# Reading side-chain swaps in a minibinder

The target is an LRAT domain-containing protein from Mytilus coruscus.

Target sequence: MVRRLFANRGFQGISDEVFRNKIEYENGMLCAPCYERNKKILSVAKQPIKSKGDVEIGDIITYTYYRCCHSAVVLEIESHDRSLQCKIAHYAFRGLHRHRKIREETLRIPFDGSVKVTDYSEPDYTVFDPEEVVERARSKLGEKRYVHFSNDSSHFARWCKLKLYRN

Starting binder sequence: SLRAELDDILADAIRTGDEKGGLDRLQVVYDEAIADGASSADIQMIIMYSERVLNYFEYARNQ

Folding the sequences together gives this model.
């Protein structure tokens, strides 16, 4: 096989979600009202996790996962000296030969800011109680309808957290 | 282009009924993308095509 040139050498992280929203809109996969709504949601600040007090049950966290920007829902937290050990729910990637499925997994979060929490304190966002977020996340265990640009890790996490997506 | 190659892999897998062959070809592209420092968008596109292959054959098995 001849080596391929990959033209889109890109910045990892939050900007990838913004770029993806734009691509979905430009490709006709997303209507203009949904595109604008998503732009507002995606512009919500994310705060680096630097200590155990920076994240709570029911938070959406974002980090690099298999070279991609990825989001998960925090279900349980156990503190350690220099990190958190969290049980999360997310679309777990098990390689190209397996469907992504919503699974619970343990994630170690170092206090170096590599994992960020989404800050929904802005007045336009109404969130579920932490217990409801956890219940919503667990109601989707085993779900394998992962579809890039319309039902990815960040869409799942927002569905759990934001009352905008209560259905 | 990358997209054209991925389209060909998907079409060939469907035409020949060869799910594993299609996924193995996608794995080669994925491994090269990782080695070359490809963007998140390119990596996500490759993964998206693997999901299209998986979904097509799961649907076909359930008919």
């Amino acid at each position: 096989m001849v080596r391929r040139l990959f033209a889109n050498r890109g910045f990892q992280g939050i900007s990838d979600e913004v770029f993806r929203n734009k691509i979905e809109y430009e490709n006709g996969m997303l209507c203009a009202p949904c595109y604008e709504r998503n732009k507002k949601i995606l512009s919500v600040a994310k705060q680096p996790i630097k200590s155990k007090g920076d994240v709570e049950i029911g938070d959406i966290i974002t980090y690099t996962y298999y070279r991609c920007c990825h989001s998960a829902v925090v279900l349980e937290i156990e503190s350690h000296d220099r990190s958190l050990q969290c049980k999360i729910a997310h679309y777990a990637f098990r390689g190209l030969h397996r469907h992504r499925k919503i699974r619970e997994e343990t994630l170690r979060i170092p206090f170096d800011g590599s994992v960020k929490v989404t800050d929904y304190s802005e007045p336009d966002y109404t969130v579920f109680d932490p217990e409801e977020v956890v219940e919503r996340a667990r109601s989707k265990l085993g779900e394998k309808r992962y579809v890039h640009f319309s039902n990815d890790s960040s869409h799942f996490a927002r569905w759990c957290k934001l009352k905008l997506y209560r259905n | 282009s990358l997209r054209a190659e991925l389209d060909d892999i998907l079409a060939d897998a469907i035409r020949t009924g060869d799910e594993k062959g299609g996924l193995d070809r996608l794995q080669v592209v994925y491994d090269e993308a990782i080695a070359d420092g490809a963007s998140s968008a390119d990596i996500q596109m490759i993964i998206m095509y693997s999901e299209r292959v998986l979904n097509y054959f799961e649907y076909a098995r359930n008919q």

Every structure here, and the effect assigned to every sequence change, is a computed prediction rather than a measurement.

## Mutant 1: Ile34 to Gln and Ser40 to Asp

When Ile34 to Gln and Ser40 to Asp are modeled together, the complex is stabilized. Binder Ile34, in helix 2, packs against target Arg67 and hydrogen-bonds to it through the backbone; Gln keeps a hydrogen bond. Ser40, in helix 3, only grazes the target, whereas Asp forms salt bridges with target Arg9 and Arg67. As the pose shifts, binder Gln44 gains a hydrogen bond to the Arg67 backbone and binder Ile43 leaves target Cys68.

An acid beside arginines is a plausible gain, though the swaps cannot be separated here. Both enter the current lead.

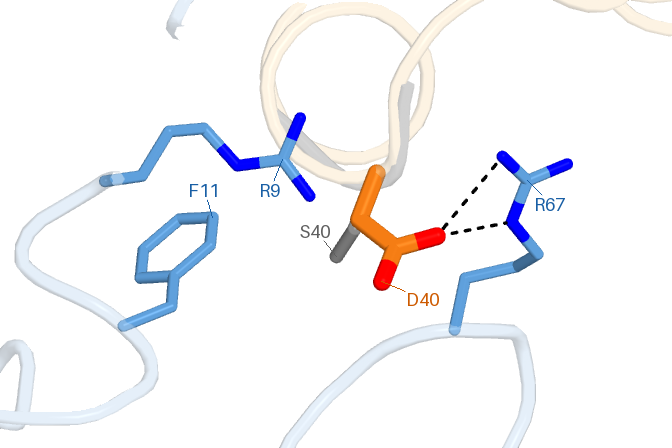
Ser40 to Asp near target Arg9, Phe11 and Arg67, with the old side chain gray, the new one orange and target residues blue. Here and below, any dashes link polar atoms that lie close in one sampled model; the text counts only contacts that most of the models share.

## Mutant 2: Leu23 to Val and Gln27 to Arg

The variant with Leu23 to Val and Gln27 to Arg behaves in the model as a severely compromised binder. In the current lead, both helix 2 residues rest against target His97, and Gln27 also meets target Leu96. The mutant cannot be placed reliably, so its contacts are unknown. Val has less reach and Arg brings charge toward a leucine; either could be responsible. Both are dropped.

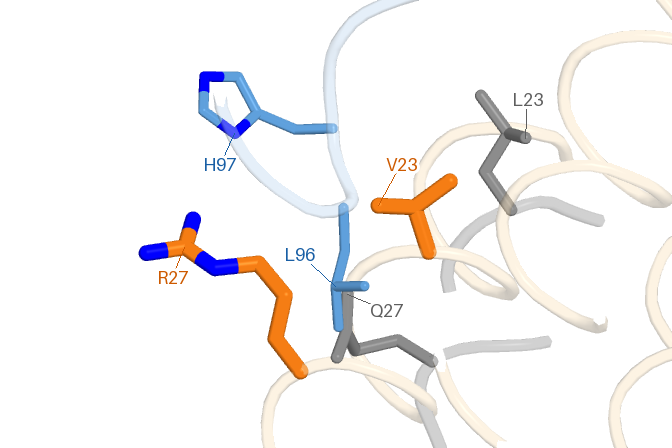
Leu23 to Val and Gln27 to Arg, with target Leu96 and His97.

## Mutant 3: Ser1 to Met and Leu23 to Phe

Under Ser1 to Met and Leu23 to Phe, predicted affinity moves downward. The terminal Ser only brushes target Arg4, and Met finds no stable partner. Phe23 adds target Leu96 to its His97 contact, but the pose shifts: binder Asp24 loses its hydrogen bond to His97, and binder Gln27 and Ile47 come off Leu96. The ring may be displacing its neighbors, although it is not tested alone. Neither swap is kept.

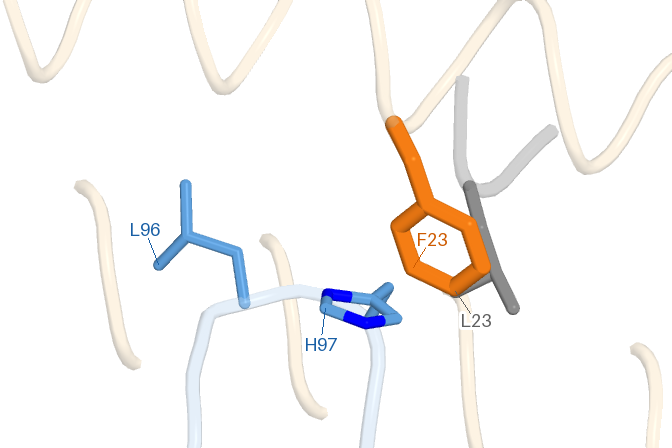
Leu23 to Phe beside target Leu96 and His97.

## Mutant 4: Lys20 to Gly and Gln34 to Gly

For Lys20 to Gly with Gln34 to Gly, the model returns essentially unaltered binding. Position 20, in helix 2, is marginal to target His97 with either residue. Gly34 gives up the hydrogen bond to target Arg67, which therefore looks dispensable. This hints that Asp40 matters more in Mutant 1, without proving it. The current lead stays.

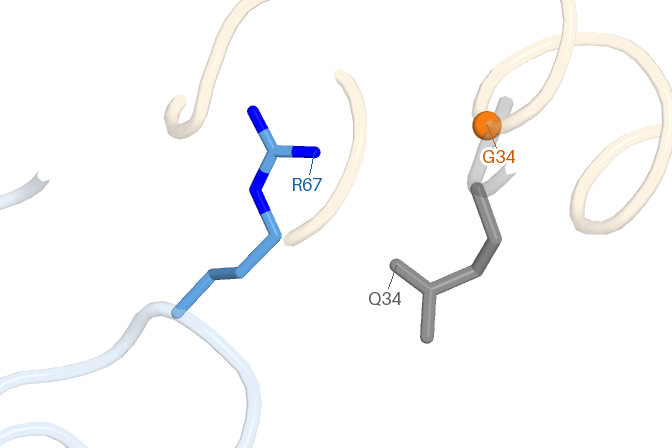
Gln34 to Gly beside target Arg67.

## Mutant 5: Ile47 to Met

Given Ile47 to Met, the binder is expected to bind the target better. This helix 3 residue packs against target Phe93 and Leu96 as Ile, and against Phe93 and Cys68 as Met. The site stays hydrophobic, so the likely difference is shape: Met is unbranched and flexible, and can extend toward the cysteine. Met47 joins the current lead.

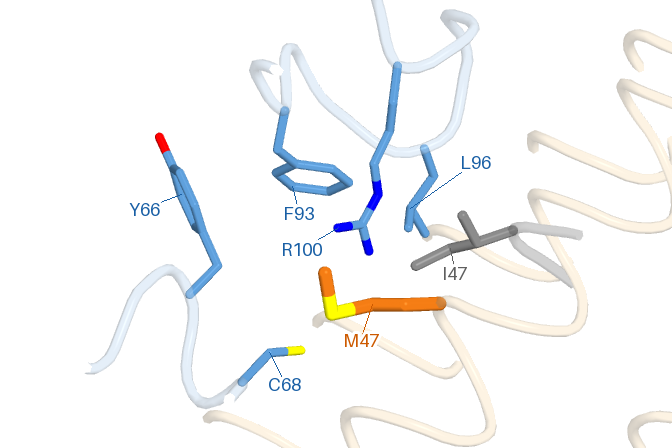
Ile47 to Met among target Tyr66, Cys68, Phe93, Leu96 and Arg100.

## Mutant 6: Glu58 to Asp

When Glu58 to Asp is modeled, the complex is about as stable as before. Either acid, at this position late in helix 3, lies against target His99 and forms a salt bridge with target Lys144. A flexible lysine can presumably accommodate the shorter partner. Glu58 remains.

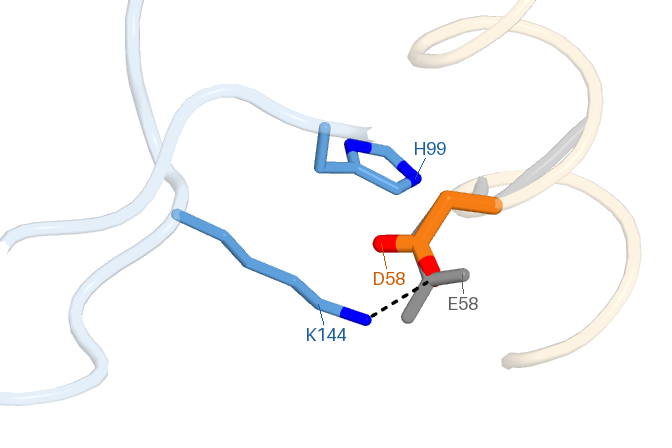
Glu58 to Asp with target His99 and Lys144.

## Mutant 7: Glu58 to Gln

The Glu58 to Gln variant is predicted to be roughly equivalent to the current lead. The neutral amide loses the salt bridge to target Lys144 but hydrogen-bonds to target His99. Elsewhere, binder Met48 and Glu51 gain packing on target Phe149 and His148, respectively, while binder Asn55 loses its hydrogen bond to the backbone of target Tyr146. These exchanges may cancel, and charge at position 58 appears optional. The swap is not adopted.

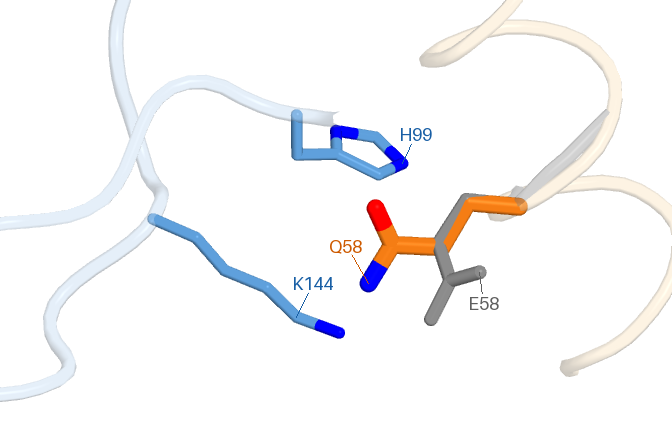
Glu58 to Gln with target His99 and Lys144.

## Mutant 8: Tyr49 to Arg

Under Tyr49 to Arg, computed affinity hardly moves. Neither side chain at this helix 3 position holds a contact with the target, which probably explains why so different a residue is tolerated. Binder Met48 picks up target Phe149 without evident benefit. Tyr49 stays.

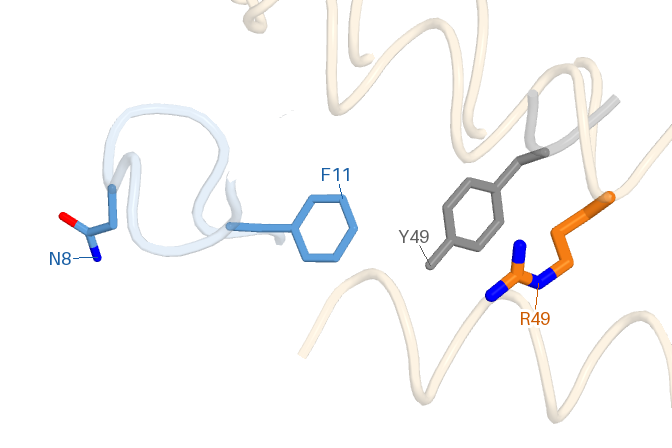
Tyr49 to Arg, with target Asn8 and Phe11.

## Mutant 9: Ser39 to Trp and Asp40 to Lys

For Ser39 to Trp with Asp40 to Lys, the model returns greatly impaired binding. Position 39, in the loop before helix 3, only skims the target as either Ser or Trp. Lys40 abandons the salt bridge to target Arg67 and lies against target Gln12. Binder Gln44 and Asn55 lose their hydrogen bonds to the target backbone, though binder Asp36 gains a salt bridge to target Arg3.

Reversing a charge beside an arginine is the likelier culprit, but the bulk of Trp may contribute. Both swaps are discarded.

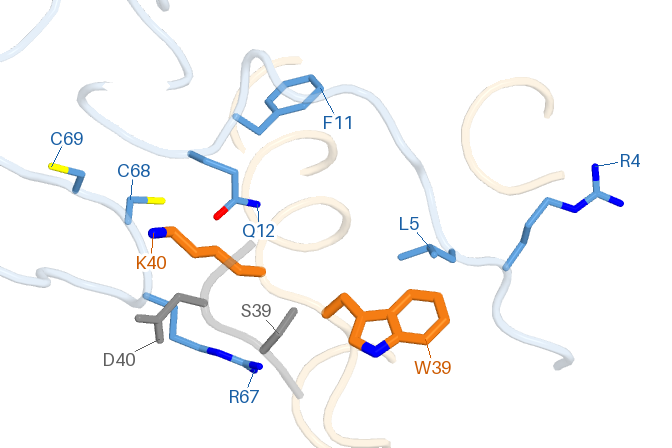
Ser39 to Trp and Asp40 to Lys near target Arg4, Phe11, Gln12, Arg67 and Cys68.

## Mutant 10: Tyr49 to Arg and Leu54 to Thr

Given Tyr49 to Arg and Leu54 to Thr, the binder is expected to bind worse. Arg49 again has no lasting contact, and since it is neutral alone, the loss points to position 54 in helix 3. Leu there spans target His97, Arg98 and His99, whereas Thr reaches only His99. The smaller, more polar side chain seems to leave this loop poorly covered, and added packing elsewhere on target Phe6 and Phe149 does not compensate. The current lead stands.

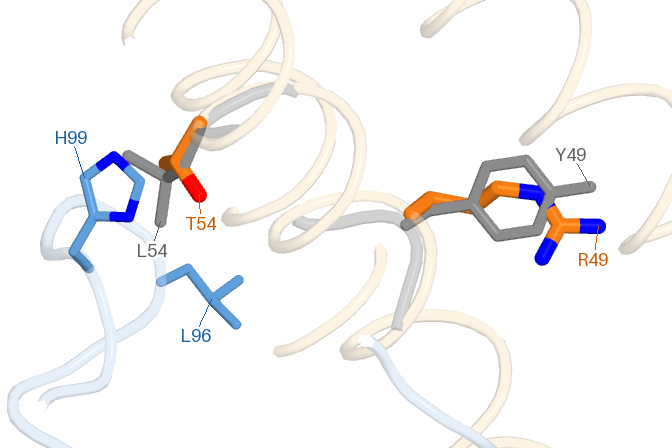
Leu54 to Thr and Tyr49 to Arg, with target Leu96 and His99.

## Mutant 11: Asp40 to Glu

When Asp40 to Glu is modeled, the complex is destabilized. Glu lies against target Arg67 and Cys68 but fails to make the salt bridge to Arg67. Its binder neighbors suffer too: Ile43 leaves Arg67, Gln44 loses its bond to that residue's backbone, and Met47 leaves Cys68. The charge is unchanged, so the extra methylene probably misplaces the carboxylate and crowds the site. Asp40 is retained.

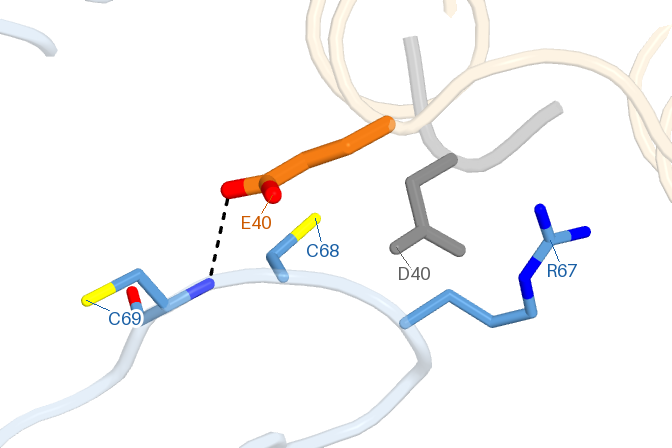
Asp40 to Glu beside target Arg67, Cys68 and Cys69.

## Mutant 12: Leu26 to Arg

The Leu26 to Arg variant is predicted to be a badly compromised binder. Both side chains make only glancing contact with target Leu96, yet the pose shifts and binder Gln27 comes away from that leucine. The contacts do not explain so large a loss. One possibility is that Leu26 supports helix 2 within the binder's own core, where a charge would be costly. Leu26 stays.

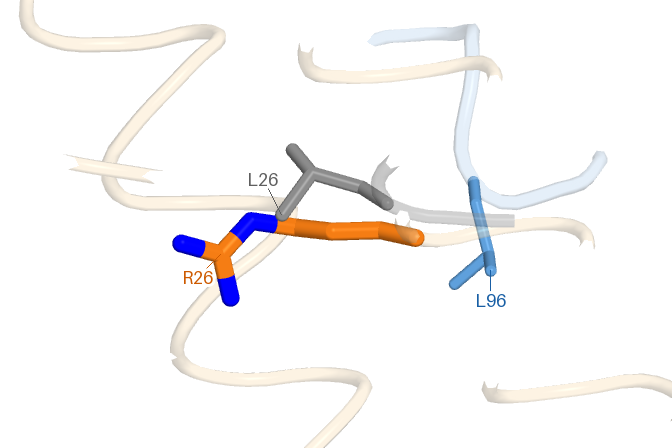
Leu26 to Arg near target Leu96.

## Mutant 13: Gln44 to Tyr and Ser50 to Val

Under Gln44 to Tyr and Ser50 to Val, both in helix 3, predicted affinity falls steeply. Position 50 rests on target Leu96 either way. Gln44 bonds to the backbone of target Arg67 and packs on Cys68, while Tyr instead meets target Arg20 and His148 and hydrogen-bonds to target Glu24.

In the shifted pose, binder Asp40 approaches the like charge of target Asp16, and binder Met47 and Leu54 lose target Cys68 and His97, respectively. The ring may pull the helix out of place, but Val cannot be cleared of blame. Neither is kept.

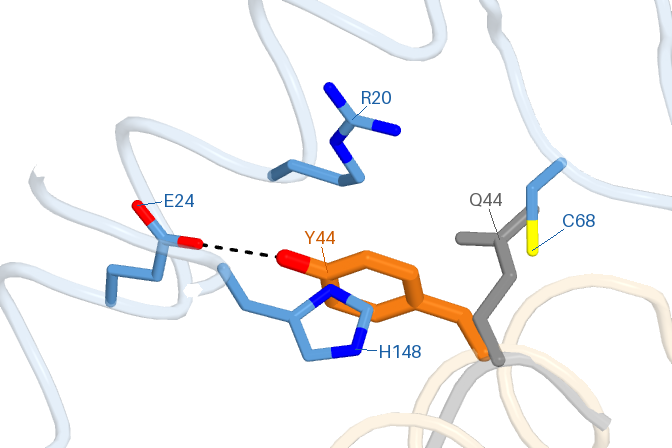
Gln44 to Tyr with target Arg20, Glu24, Cys68 and His148.

## Mutant 14: Leu23 to Trp

For Leu23 to Trp, the model returns impaired binding. Trp still packs on target His97, but binder Asp24 loses its hydrogen bond there, and binder Gln27 loses both Leu96 and His97. This echoes Phe in Mutant 3, now with a single swap. A large ring apparently holds helix 2 away from the target loop, so Leu23 remains.

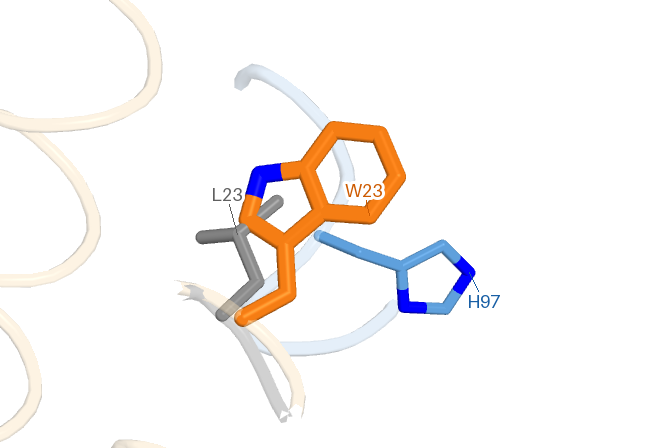
Leu23 to Trp against target His97.

## Mutant 15: Ser39 to Glu and Met45 to Leu

Given Ser39 to Glu and Met45 to Leu, the binder is expected to bind much as before. Glu39 comes near target Arg9 and Arg67 but forms no salt bridge. In helix 3, Met45 just brushes target Phe11, and Leu makes no steady contact. Proximity to opposite charges seems insufficient without the geometry to pair them. The current lead is unchanged.

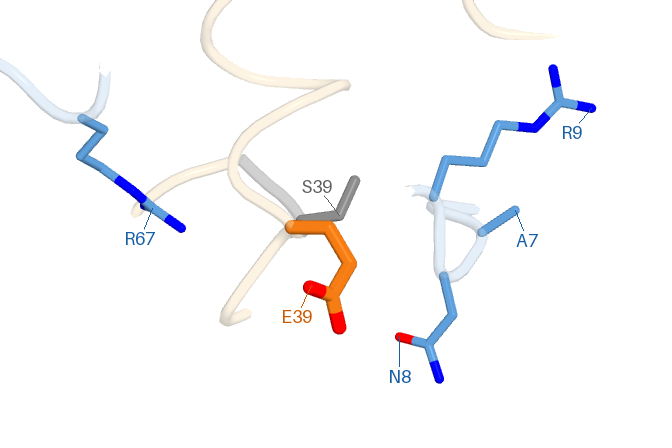
Ser39 to Glu near target Ala7, Asn8, Arg9 and Arg67.

## Mutant 16: Glu51 to Gln and Asn55 to Asp

When Glu51 to Gln and Asn55 to Asp are modeled, the complex is largely unaffected. In helix 3, Glu51 forms a salt bridge with target Arg100, packs on Tyr146 and hydrogen-bonds to His148; Gln only grazes them. Asp55 lacks the amide donor of Asn and loses the bond to the Tyr146 backbone. The contacts do not explain why these losses cost so little. Neither swap is carried forward.

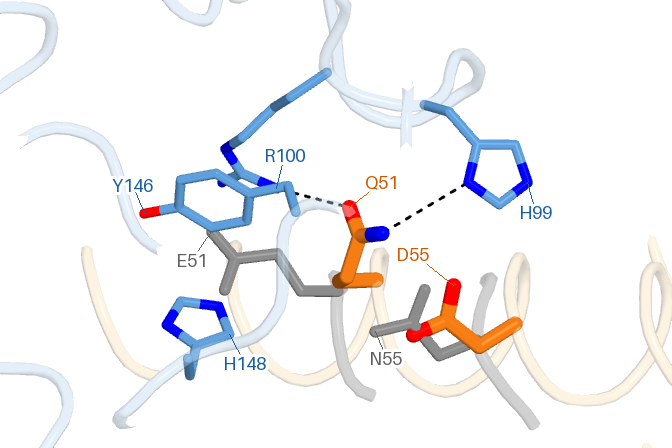
Glu51 to Gln and Asn55 to Asp, with target His99, Arg100, Tyr146 and His148.

## Mutant 17: Leu54 to Phe

The Leu54 to Phe variant behaves in the model as a much poorer binder. Phe keeps target His97, Arg98 and His99 and adds Leu96, so the contacts alone do not account for the drop. Taken with the Thr result, this suggests a site that suits the size and shape of Leu, with a rigid ring fitting badly. Leu54 is kept.

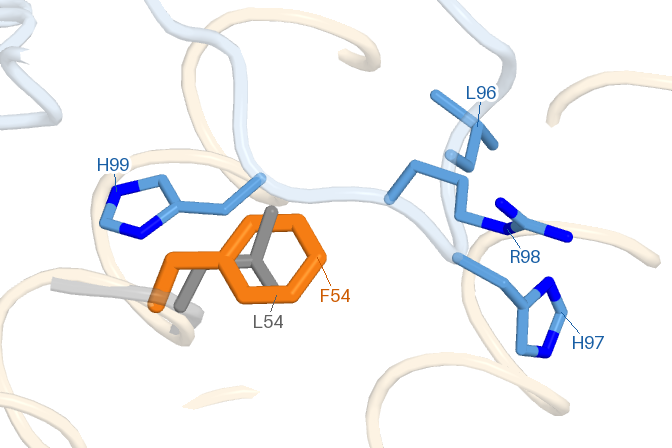
Leu54 to Phe against target Leu96, His97, Arg98 and His99.

## Mutant 18: Met45 to Arg

Under Met45 to Arg, predicted affinity stays about level. The faint contact with target Phe11 disappears, and Arg finds no replacement. Since Leu is also tolerated here, position 45 probably lies outside the working interface. Met45 stays.

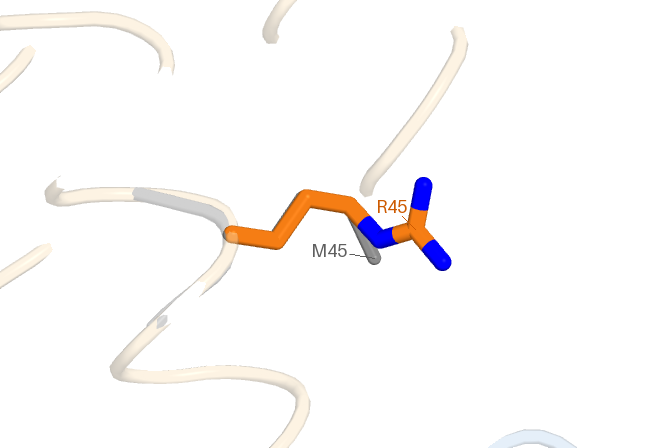
Met45 to Arg, with no target residue close enough to draw.

## Mutant 19: Glu51 to Asp

For Glu51 to Asp, the model returns improved binding. Asp keeps the salt bridge to target Arg100 and the packing on Tyr146, while giving up the hydrogen bond to His148. Binder Glu58 also gains packing against target Lys144. Because Mutant 16 loses the Arg100 bridge at little cost, the gain may come more from fit than from charge: a shorter side chain could let helix 3 settle closer. Asp51 enters the current lead.

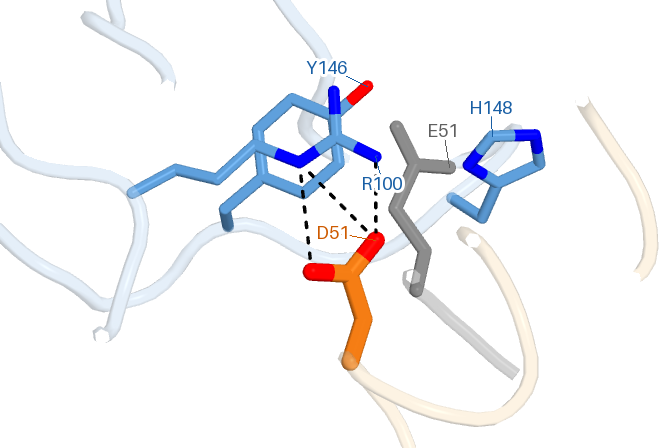
Glu51 to Asp with target Arg100, Tyr146 and His148.

## The resulting design

The best design overall is Mutant 19, which carries Ile34 to Gln, Ser40 to Asp, Ile47 to Met and Glu51 to Asp. It is predicted to bind far better than the starting binder, and its interface is modeled with confidence.

Final binder sequence: SLRAELDDILADAIRTGDEKGGLDRLQVVYDEAQADGASDADIQMIMMYSDRVLNYFEYARNQ

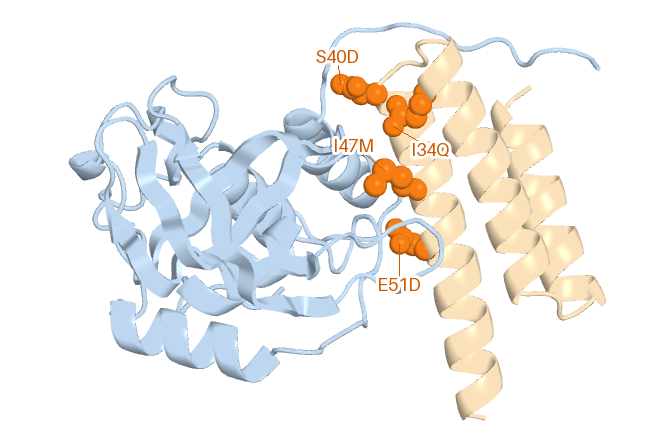
The final complex, with the target pale blue, the binder pale orange and the side chains that differ from the start as orange spheres.

## What this target wants from a binder

The predictions favor a closely fitted helix 3 laid across the target's loops. Short acids suit binder positions 40 and 51, facing target Arg67 and Arg100, and Asp outperforms Glu at both. Between them, flexible, hydrophobic Met47 is favored against target Cys68 and Phe93. Gln44, which bonds to the backbone of target Arg67, appears worth preserving, though it is never swapped alone.

At the target loop from Leu96 to His99, the predictions favor medium-sized aliphatic residues at binder positions 23 and 54, with the neighboring contacts of Asp24 and Gln27 intact. The binder also covers target Phe6 with Leu2, Ala33 and Ala38 among others, and pairs Glu5 and Glu32 with target Arg4, but these positions are untested. Binder positions 20, 34, 45, 49 and 58 tolerate the swaps tried.

The predictions disfavor aromatic rings at binder positions 23 and 54, Thr at 54, Arg at 26, and a longer acid or, probably, a positive charge at 40. Throughout, they favor side chains that fit while leaving their neighbors' contacts in place over those that simply touch more of the target.